Researcher: How can a small helical binder grip a site where nonpolar strands lie beside polar, charged loops?

Modeller: It has to cover the nonpolar surface while leaving partners for the polar groups it buries. Here the target is a CENP-V/GFA domain-containing protein from Aspergillus, and the binder has 67 residues. All the structures and binding effects are computed, not measured.

Researcher: The target sequence is: MSSESVVYGACNCGAVTITIPQSSLPKSSLACHCRNCKSSSGSLFSLNLVVPTKDVTITGKPNNYKEKECASGHHMSRYFCHTCGSAIMSIVSEDPSVAYVKTGVLAKSGMDLPPPKVQAWWRRAEAFEKPFLECDTVE

The starting binder, our first parent sequence, is: GLAKRIVELLKENNGMDDYEAIHRLFAIYVYADQAETEEKKEALLELLRKYFGDEQAEEIFEELMRN

A model of the two together, with the target as the first chain:
């Protein structure tokens, strides 16, 4: 039986909530600037907390969008709230044991959100962007 | 930087495309974030050896632990 604290998140309308044990939460987030991440997030990049899927508890019924497979046969499944559209998490078919929790879903908890350590697909960053401090970029 | 080097090695040594390499990079960084016990550090090192061989895995491990 675990007595450790959990971190709480919710979609914009509250219909979908998420909890993650504090011990499972990484110290850093990871950014992706690819076009699919921009489109699905409505932002300049997605910001992800990588958490074991078994440690993520979702209440409510998010919708699932399954992206087209990449050249190597893998695809991303993106979970989002049907009502308000908030992005919740993504899972790659290659390794469903790992969840890419969208950092913004935790914002309503009031916690300090983990800073990014890596910005992937940096070649897709907009011309006005500069890397975050102490953050590696990958083209 | 280190993340770029890791991606290049994943693509060269393991035939990964950008998609695969970036997701594996993310997994490596998560393992590094959680590597606080000797058991977890060894797990990270074994993962690195799988992709990079003994010598490069040791170099990458040392750099990840410094960050």
């Amino acid at each position: 039986m675990s007595s450790e604290s959990v971190v709480y998140g919710a979609c914009n309308c509250g219909a979908v909530t998420i909890t993650i044990p504090q011990s499972s939460l990484p110290k850093s987030s990871l950014a992706c600037h690819c076009r699919n991440c921009k489109s699905s997030s409505g932002s300049l990049f997605s910001l992800n907390l990588v958490v074991p899927t078994k440690d993520v508890t979702i209440t409510g019924k998010p919708n699932n969008y399954k992206e087209k497979e990449c050249a190597s046969g893998h695809h991303m499944s993106r979970y989002f709230c049907h009502t308000c559209g908030s992005a919740i998490m993504s899972i790659v078919s290659e390794d469903p044991s790992v969840a890419y929790v969208k950092t913004g879903v935790l914002a309503k908890s009031g916690m300090d959100l983990p800073p990014p350590k890596v910005q992937a697909w940096w070649r897709r960053a907009e011309a006005f962007e500069k890397p975050f401090l102490e953050c590696d970029t990958v083209e | 930087g280190l993340a770029k080097r890791i991606v290049e090695l994943l693509k060269e040594n393991n035939g990964m495309d950008d998609y695969e390499a970036i997701h594996r990079l993310f997994a490596i960084y998560v393992y590094a974030d959680q590597a606080e016990t000797e058991e977890k550090k060894e797990a990270l090192l074994e993962l690195l050896r799988k992709y990079f061989g003994d010598e490069q895995a040791e170099e990458i491990f040392e750099e990840l632990m410094r960050n």

Where does it sit?

Modeller: Its first helix meets target Val118, Asp136 and Val138. Its second runs from the target's His74 loop across Val92, Tyr100 and Val50 to the Lys27 loop.

Researcher: What do the binder substitutions I22Y, H23Q, R24I and D33E do together?

Modeller: They are predicted to impair binding. In the parent, Ile22 lies against target Ala120 and Trp121, His23 hydrogen-bonds to target Tyr100, Arg24 pairs with target Glu94, and Asp33 bonds to the target's Lys27 and Ser28 backbone. The mutant has no reliable placement, so its contacts are unknown.

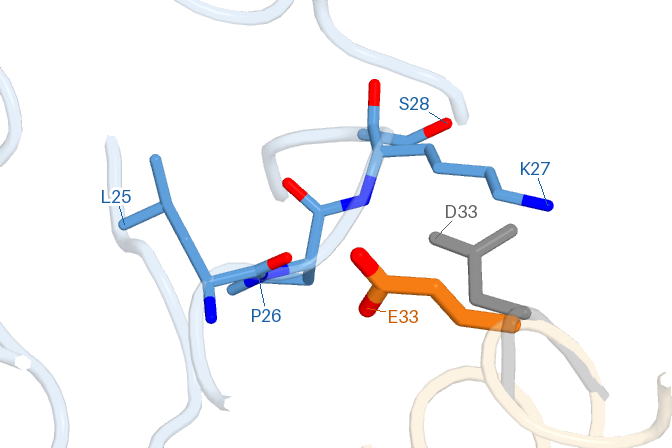
D33E, overlaid on the parent's pose near target Pro26, Lys27 and Ser28, with the old side chain gray, the new orange and target residues blue. Here and below, any dashes link polar atoms that lie close in one sampled model; the text counts only contacts that most of the models share.

Researcher: And L2F, L25I and D33S?

Modeller: Predicted binding is impaired, and the docking is uncertain. Serine may be too short to replace Asp33's bonds to the target loop, but the other substitutions could equally be responsible.

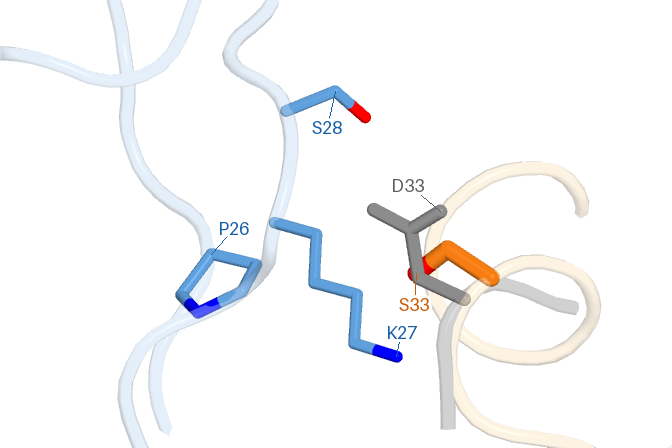
D33S beside target Pro26, Lys27 and Ser28.

Researcher: What about Y19F, E20Q, F26A and N67Q?

Modeller: This mutant is predicted to improve binding and becomes the parent sequence. Phe19 loses the hydroxyl's bond to the target's Met76 backbone but still packs against target Cys70, His74 and Val92. Gln20 gives up a hydrogen bond to target His74 but removes a negative charge near target Glu94, plausibly easing repulsion. Ala26 trades target Leu30 and Ala120 for Val50, and Gln67 makes no lasting contact. The credit cannot be divided.

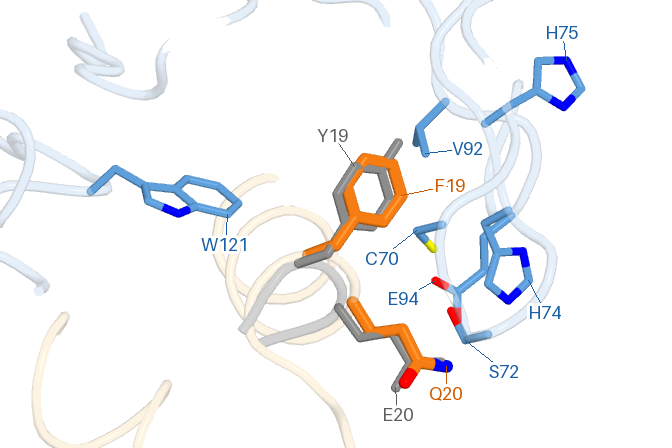
Y19F and E20Q among target Cys70, Ser72, His74, Val92 and Glu94.

Researcher: How does A3Q with I22R and L25F fare?

Modeller: It is predicted to impair binding severely, and no dependable pose emerges. Ala3 fits against target Val118 and Asp136, and Ile22 against target Ala120 and Trp121. Larger, polar replacements may suit those spots poorly.

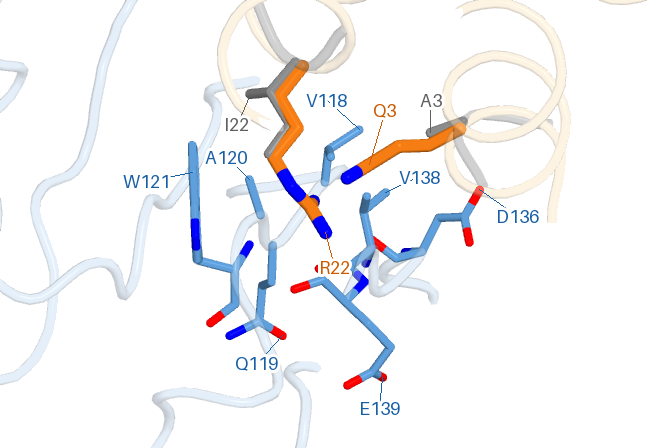
A3Q and I22R, overlaid on the parent's pose near target Val118, Ala120, Trp121 and Asp136.

Researcher: Suppose we take K4L, L25Q, Y29R and Q34E.

Modeller: That is predicted to impair binding greatly. The parent's Leu25 and Tyr29 only graze target Val118, while Gln34 rests on target Pro52. With the mutant's position unresolved, contacts cannot explain the loss.

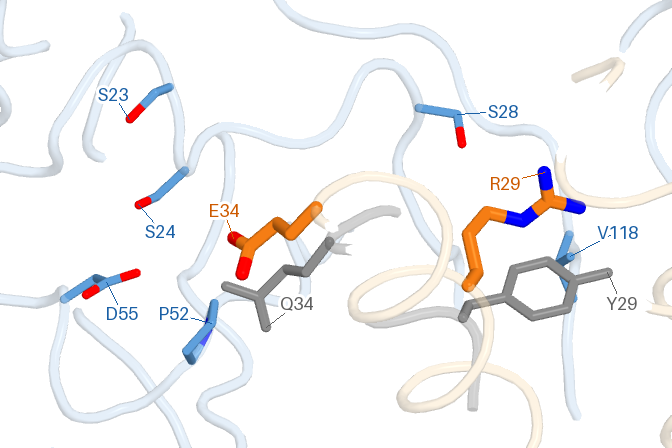
Q34E and Y29R with target Ser24, Pro52, Asp55 and Val118.

Researcher: And G1T, F19Y, R24H and L25F?

Modeller: A large impairment of binding is predicted. The binder shifts, and its first three residues lose their backbone bonds to target Asp136. Tyr19 now bonds to target Glu67, His24 turns the salt bridge with target Glu94 into a hydrogen bond, and Phe25 packs against target Val118 and Val138. These contacts apparently cannot replace the hold at the helix tip.

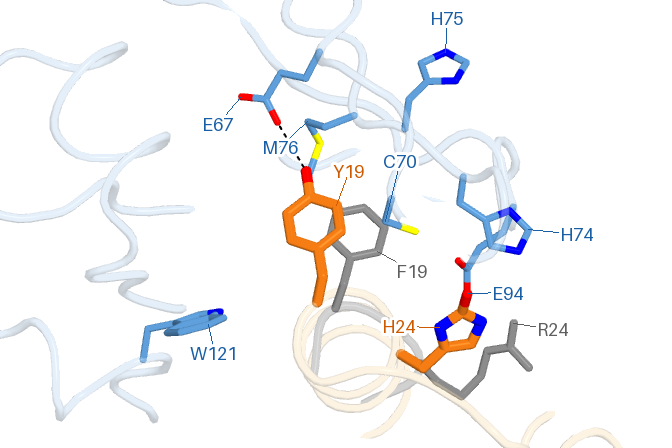
F19Y and R24H near target Glu67, His74, Met76 and Glu94.

Researcher: What happens with Q20E, R24T, A26Y and V30G?

Modeller: They are predicted to impair binding. Glu20 regains its bond to target His74, but also the like charge near target Glu94, whose salt bridge disappears with Thr24. Tyr26 reaches target Leu30 and Ala120, while Gly30 surrenders most of the packing on target Val50, Val51 and Pro52. Poorer charge matching and lost nonpolar cover could both contribute.

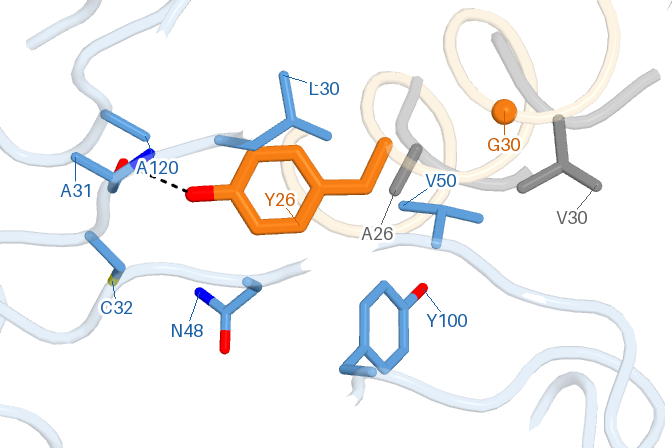
A26Y and V30G with target Leu30, Ala31, Val50, Tyr100 and Ala120.

Researcher: How about D17E, R24A and A26G?

Modeller: Here the modelled binding is impaired. Glu17 gains a hydrogen bond to target Ser72, but Ala24 cannot pair with target Glu94, and Gly26 hardly reaches target Val50 and Tyr100. Glycine also tends to destabilize helices.

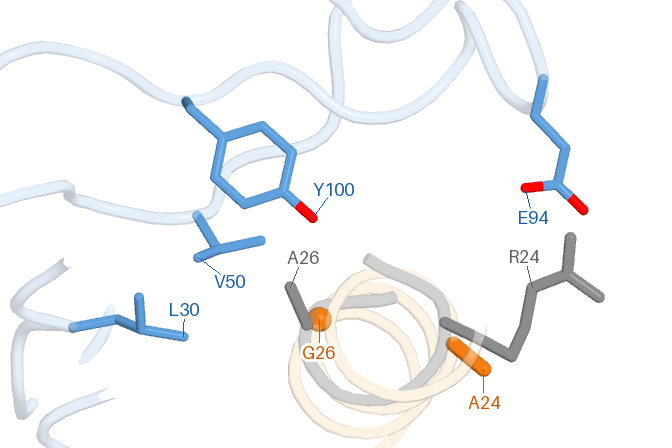
A26G and R24A near target Val50, Glu94 and Tyr100.

Researcher: What do Y29F, Q34N and Q67I give?

Modeller: A mutant predicted to impair binding. Phe29 sits more closely on target Val118, but the shorter Asn34 only brushes target Pro52, and binder Val30 loses target Val51. Ile67 stays clear of the target. Looser packing around target Pro52 may be the cost.

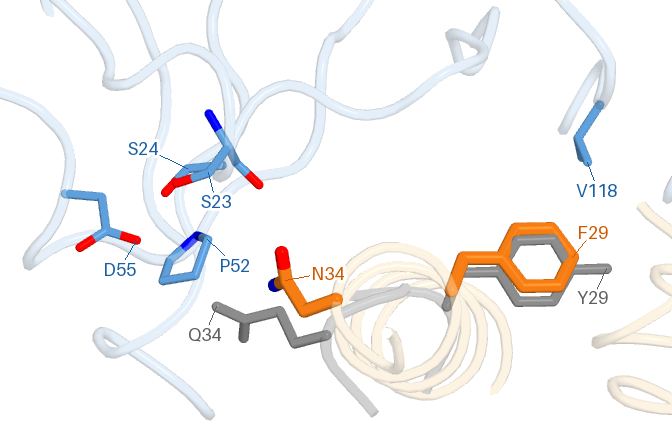
Q34N and Y29F with target Ser24, Pro52 and Val118.

Researcher: And A3W, F19L and H23I?

Modeller: The prediction is impaired binding, with a shifted pose. Trp3 keeps alanine's contacts, but binder Gly1 and Lys4 let go of target Asp136. Leu19 retains only target Cys70, and Ile23 cannot hydrogen-bond to target Tyr100. The original rings probably supply a fit that aliphatic side chains lack.

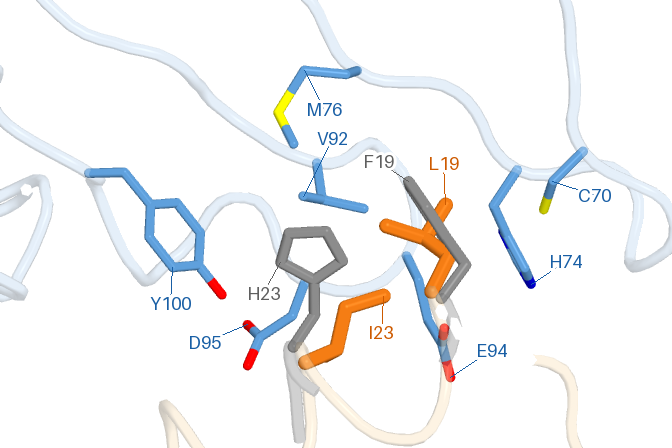
F19L and H23I among target Cys70, His74, Val92 and Tyr100.

Researcher: What does A27I do alone?

Modeller: It is predicted to improve binding, so it joins the parent sequence. Alanine scarcely reaches target Val98, whereas isoleucine packs against it, and binder His23 gains hydrogen bonds to target Asp95. These gains seem to outweigh lost contacts with target Val51 and Pro52.

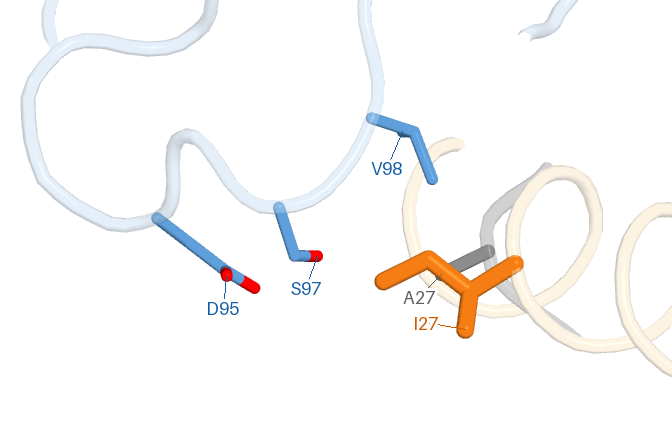
A27I beside target Asp95, Ser97 and Val98.

Researcher: What about K4R, D33Y and E36D?

Modeller: Predicted binding is about unchanged, so the parent stays. Arg4 adds bonds to target Thr137 and a salt bridge to target Glu139, Tyr33 bonds to the target's Ser24 and Val50 backbone, and Asp36 loses a faint touch on target Lys27. Perhaps the new polar contacts merely replace bonds to water.

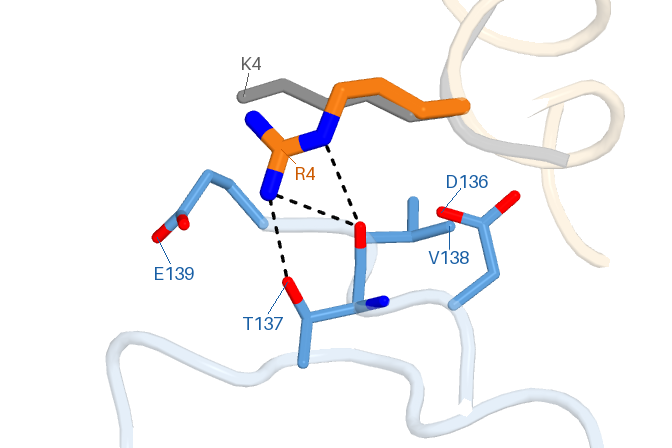
K4R with target Asp136, Thr137, Val138 and Glu139.

Researcher: And K4N, I22F, D33S and Q67E?

Modeller: Together they are predicted to impair binding. Asn4 keeps the backbone bond to target Asp136, Phe22 additionally reaches target Leu30 and Tyr100, and Glu67 pairs with target Lys117. Ser33 loses target Pro26, but the contacts do not clearly explain the decline.

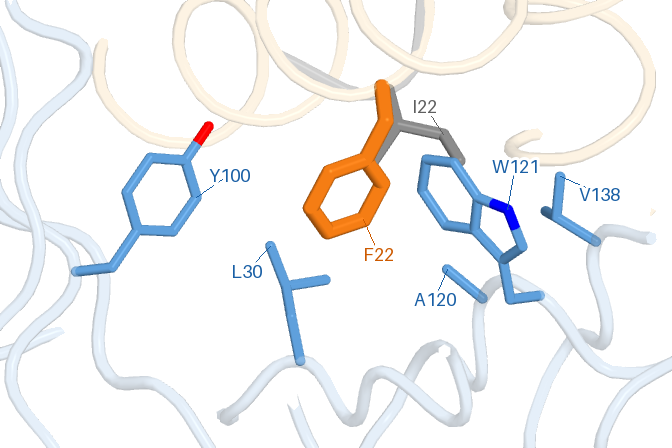
I22F among target Leu30, Tyr100, Ala120 and Trp121.

Researcher: How do V30M, Q34T and E58R compare?

Modeller: They are predicted to improve binding and are carried into the parent sequence. The longer, flexible Met30 covers target Val51 as well as Val50 and Pro52. Thr34 exchanges a slight touch on target Pro52 for packing on target Ser24, while Arg58 makes no steady contact. Fuller packing is a plausible cause, though no substitution is isolated.

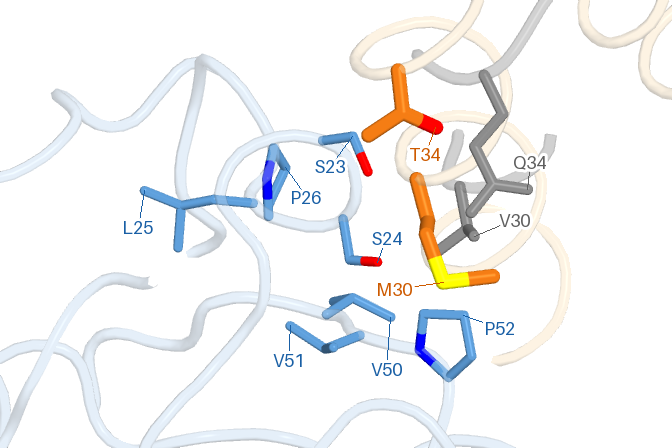
V30M and Q34T near target Ser24, Val50, Val51 and Pro52.

Researcher: What about I27L alone?

Modeller: It is predicted to impair binding. Leucine still meets target Val98, but binder His23 loses target Val92 and binder Asp17 loses target Ser72. The two side chains are isomers, so the position of the branch probably affects how the helix seats.

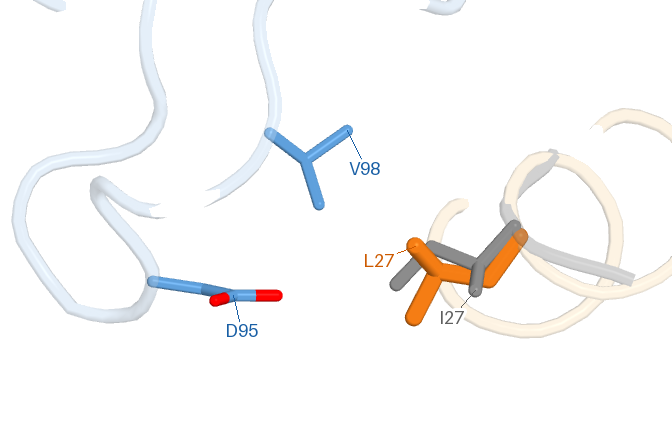
I27L beside target Asp95 and Val98.

Researcher: And A3N, A26E, I27H and M30W?

Modeller: They are predicted to impair binding sharply. Asn3 swaps packing on target Val118 for polar bonds, and binder Gly1 releases target Asp136. Glu26 bonds to target Tyr100 but puts a charge beside nonpolar target Leu30, probably at a cost. His27 still meets target Val98, while Trp30 leaves target Val51 and spreads toward Ser24 and Pro26.

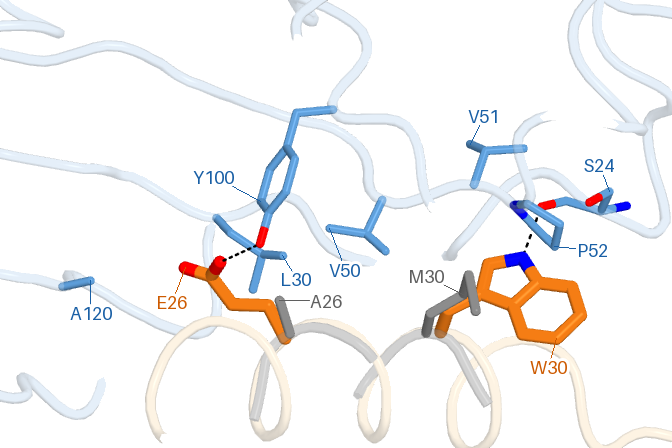
M30W and A26E with target Ser24, Leu30, Val50, Pro52 and Tyr100.

Researcher: Which design comes out best overall?

Modeller: The one carrying Y19F, E20Q, F26A, A27I, V30M, Q34T, E58R and N67Q. Its interface is confidently modelled, and it is predicted to bind far better than the starting binder.

Its sequence is: GLAKRIVELLKENNGMDDFQAIHRLAIIYMYADTAETEEKKEALLELLRKYFGDEQAREIFEELMRQ

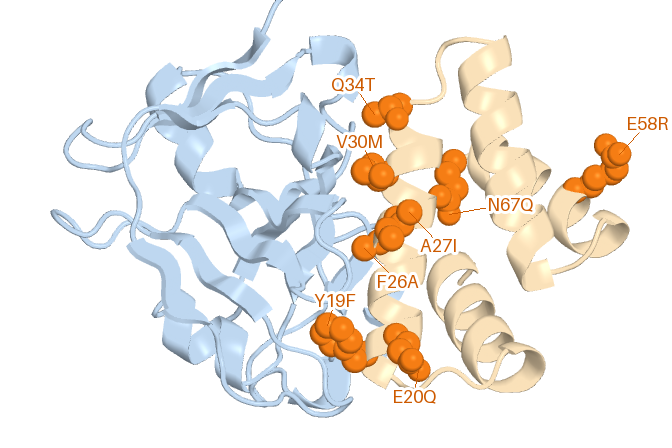
The whole final complex, with the target pale blue, the binder pale orange and side chains that differ from the start as orange spheres.

Researcher: So what does this target want?

Modeller: The predictions favor a first helix whose tip offers backbone hydrogen bonds to target Asp136, with small Ala3 against target Val118. Along the second helix they favor a fitted nonpolar face: aromatic Phe19 by target His74 and Val92, Ile22 on target Ala120 and Trp121, small Ala26 on target Val50 and Tyr100, beta-branched Ile27 on target Val98, and flexible Met30 across target Val50 to Pro52.

Polar groups do well with matched partners: binder Asp18 with target Arg123, His23 with target Asp95 and Tyr100, and Asp33 with the target's Lys27 loop. The predictions lean against negative charge near target Glu94, glycine or charge in the nonpolar face, and anything that unseats the helix tip. Only the preference at binder position 27 rests on single substitutions; the rest is inferred from combined changes and modelled contacts.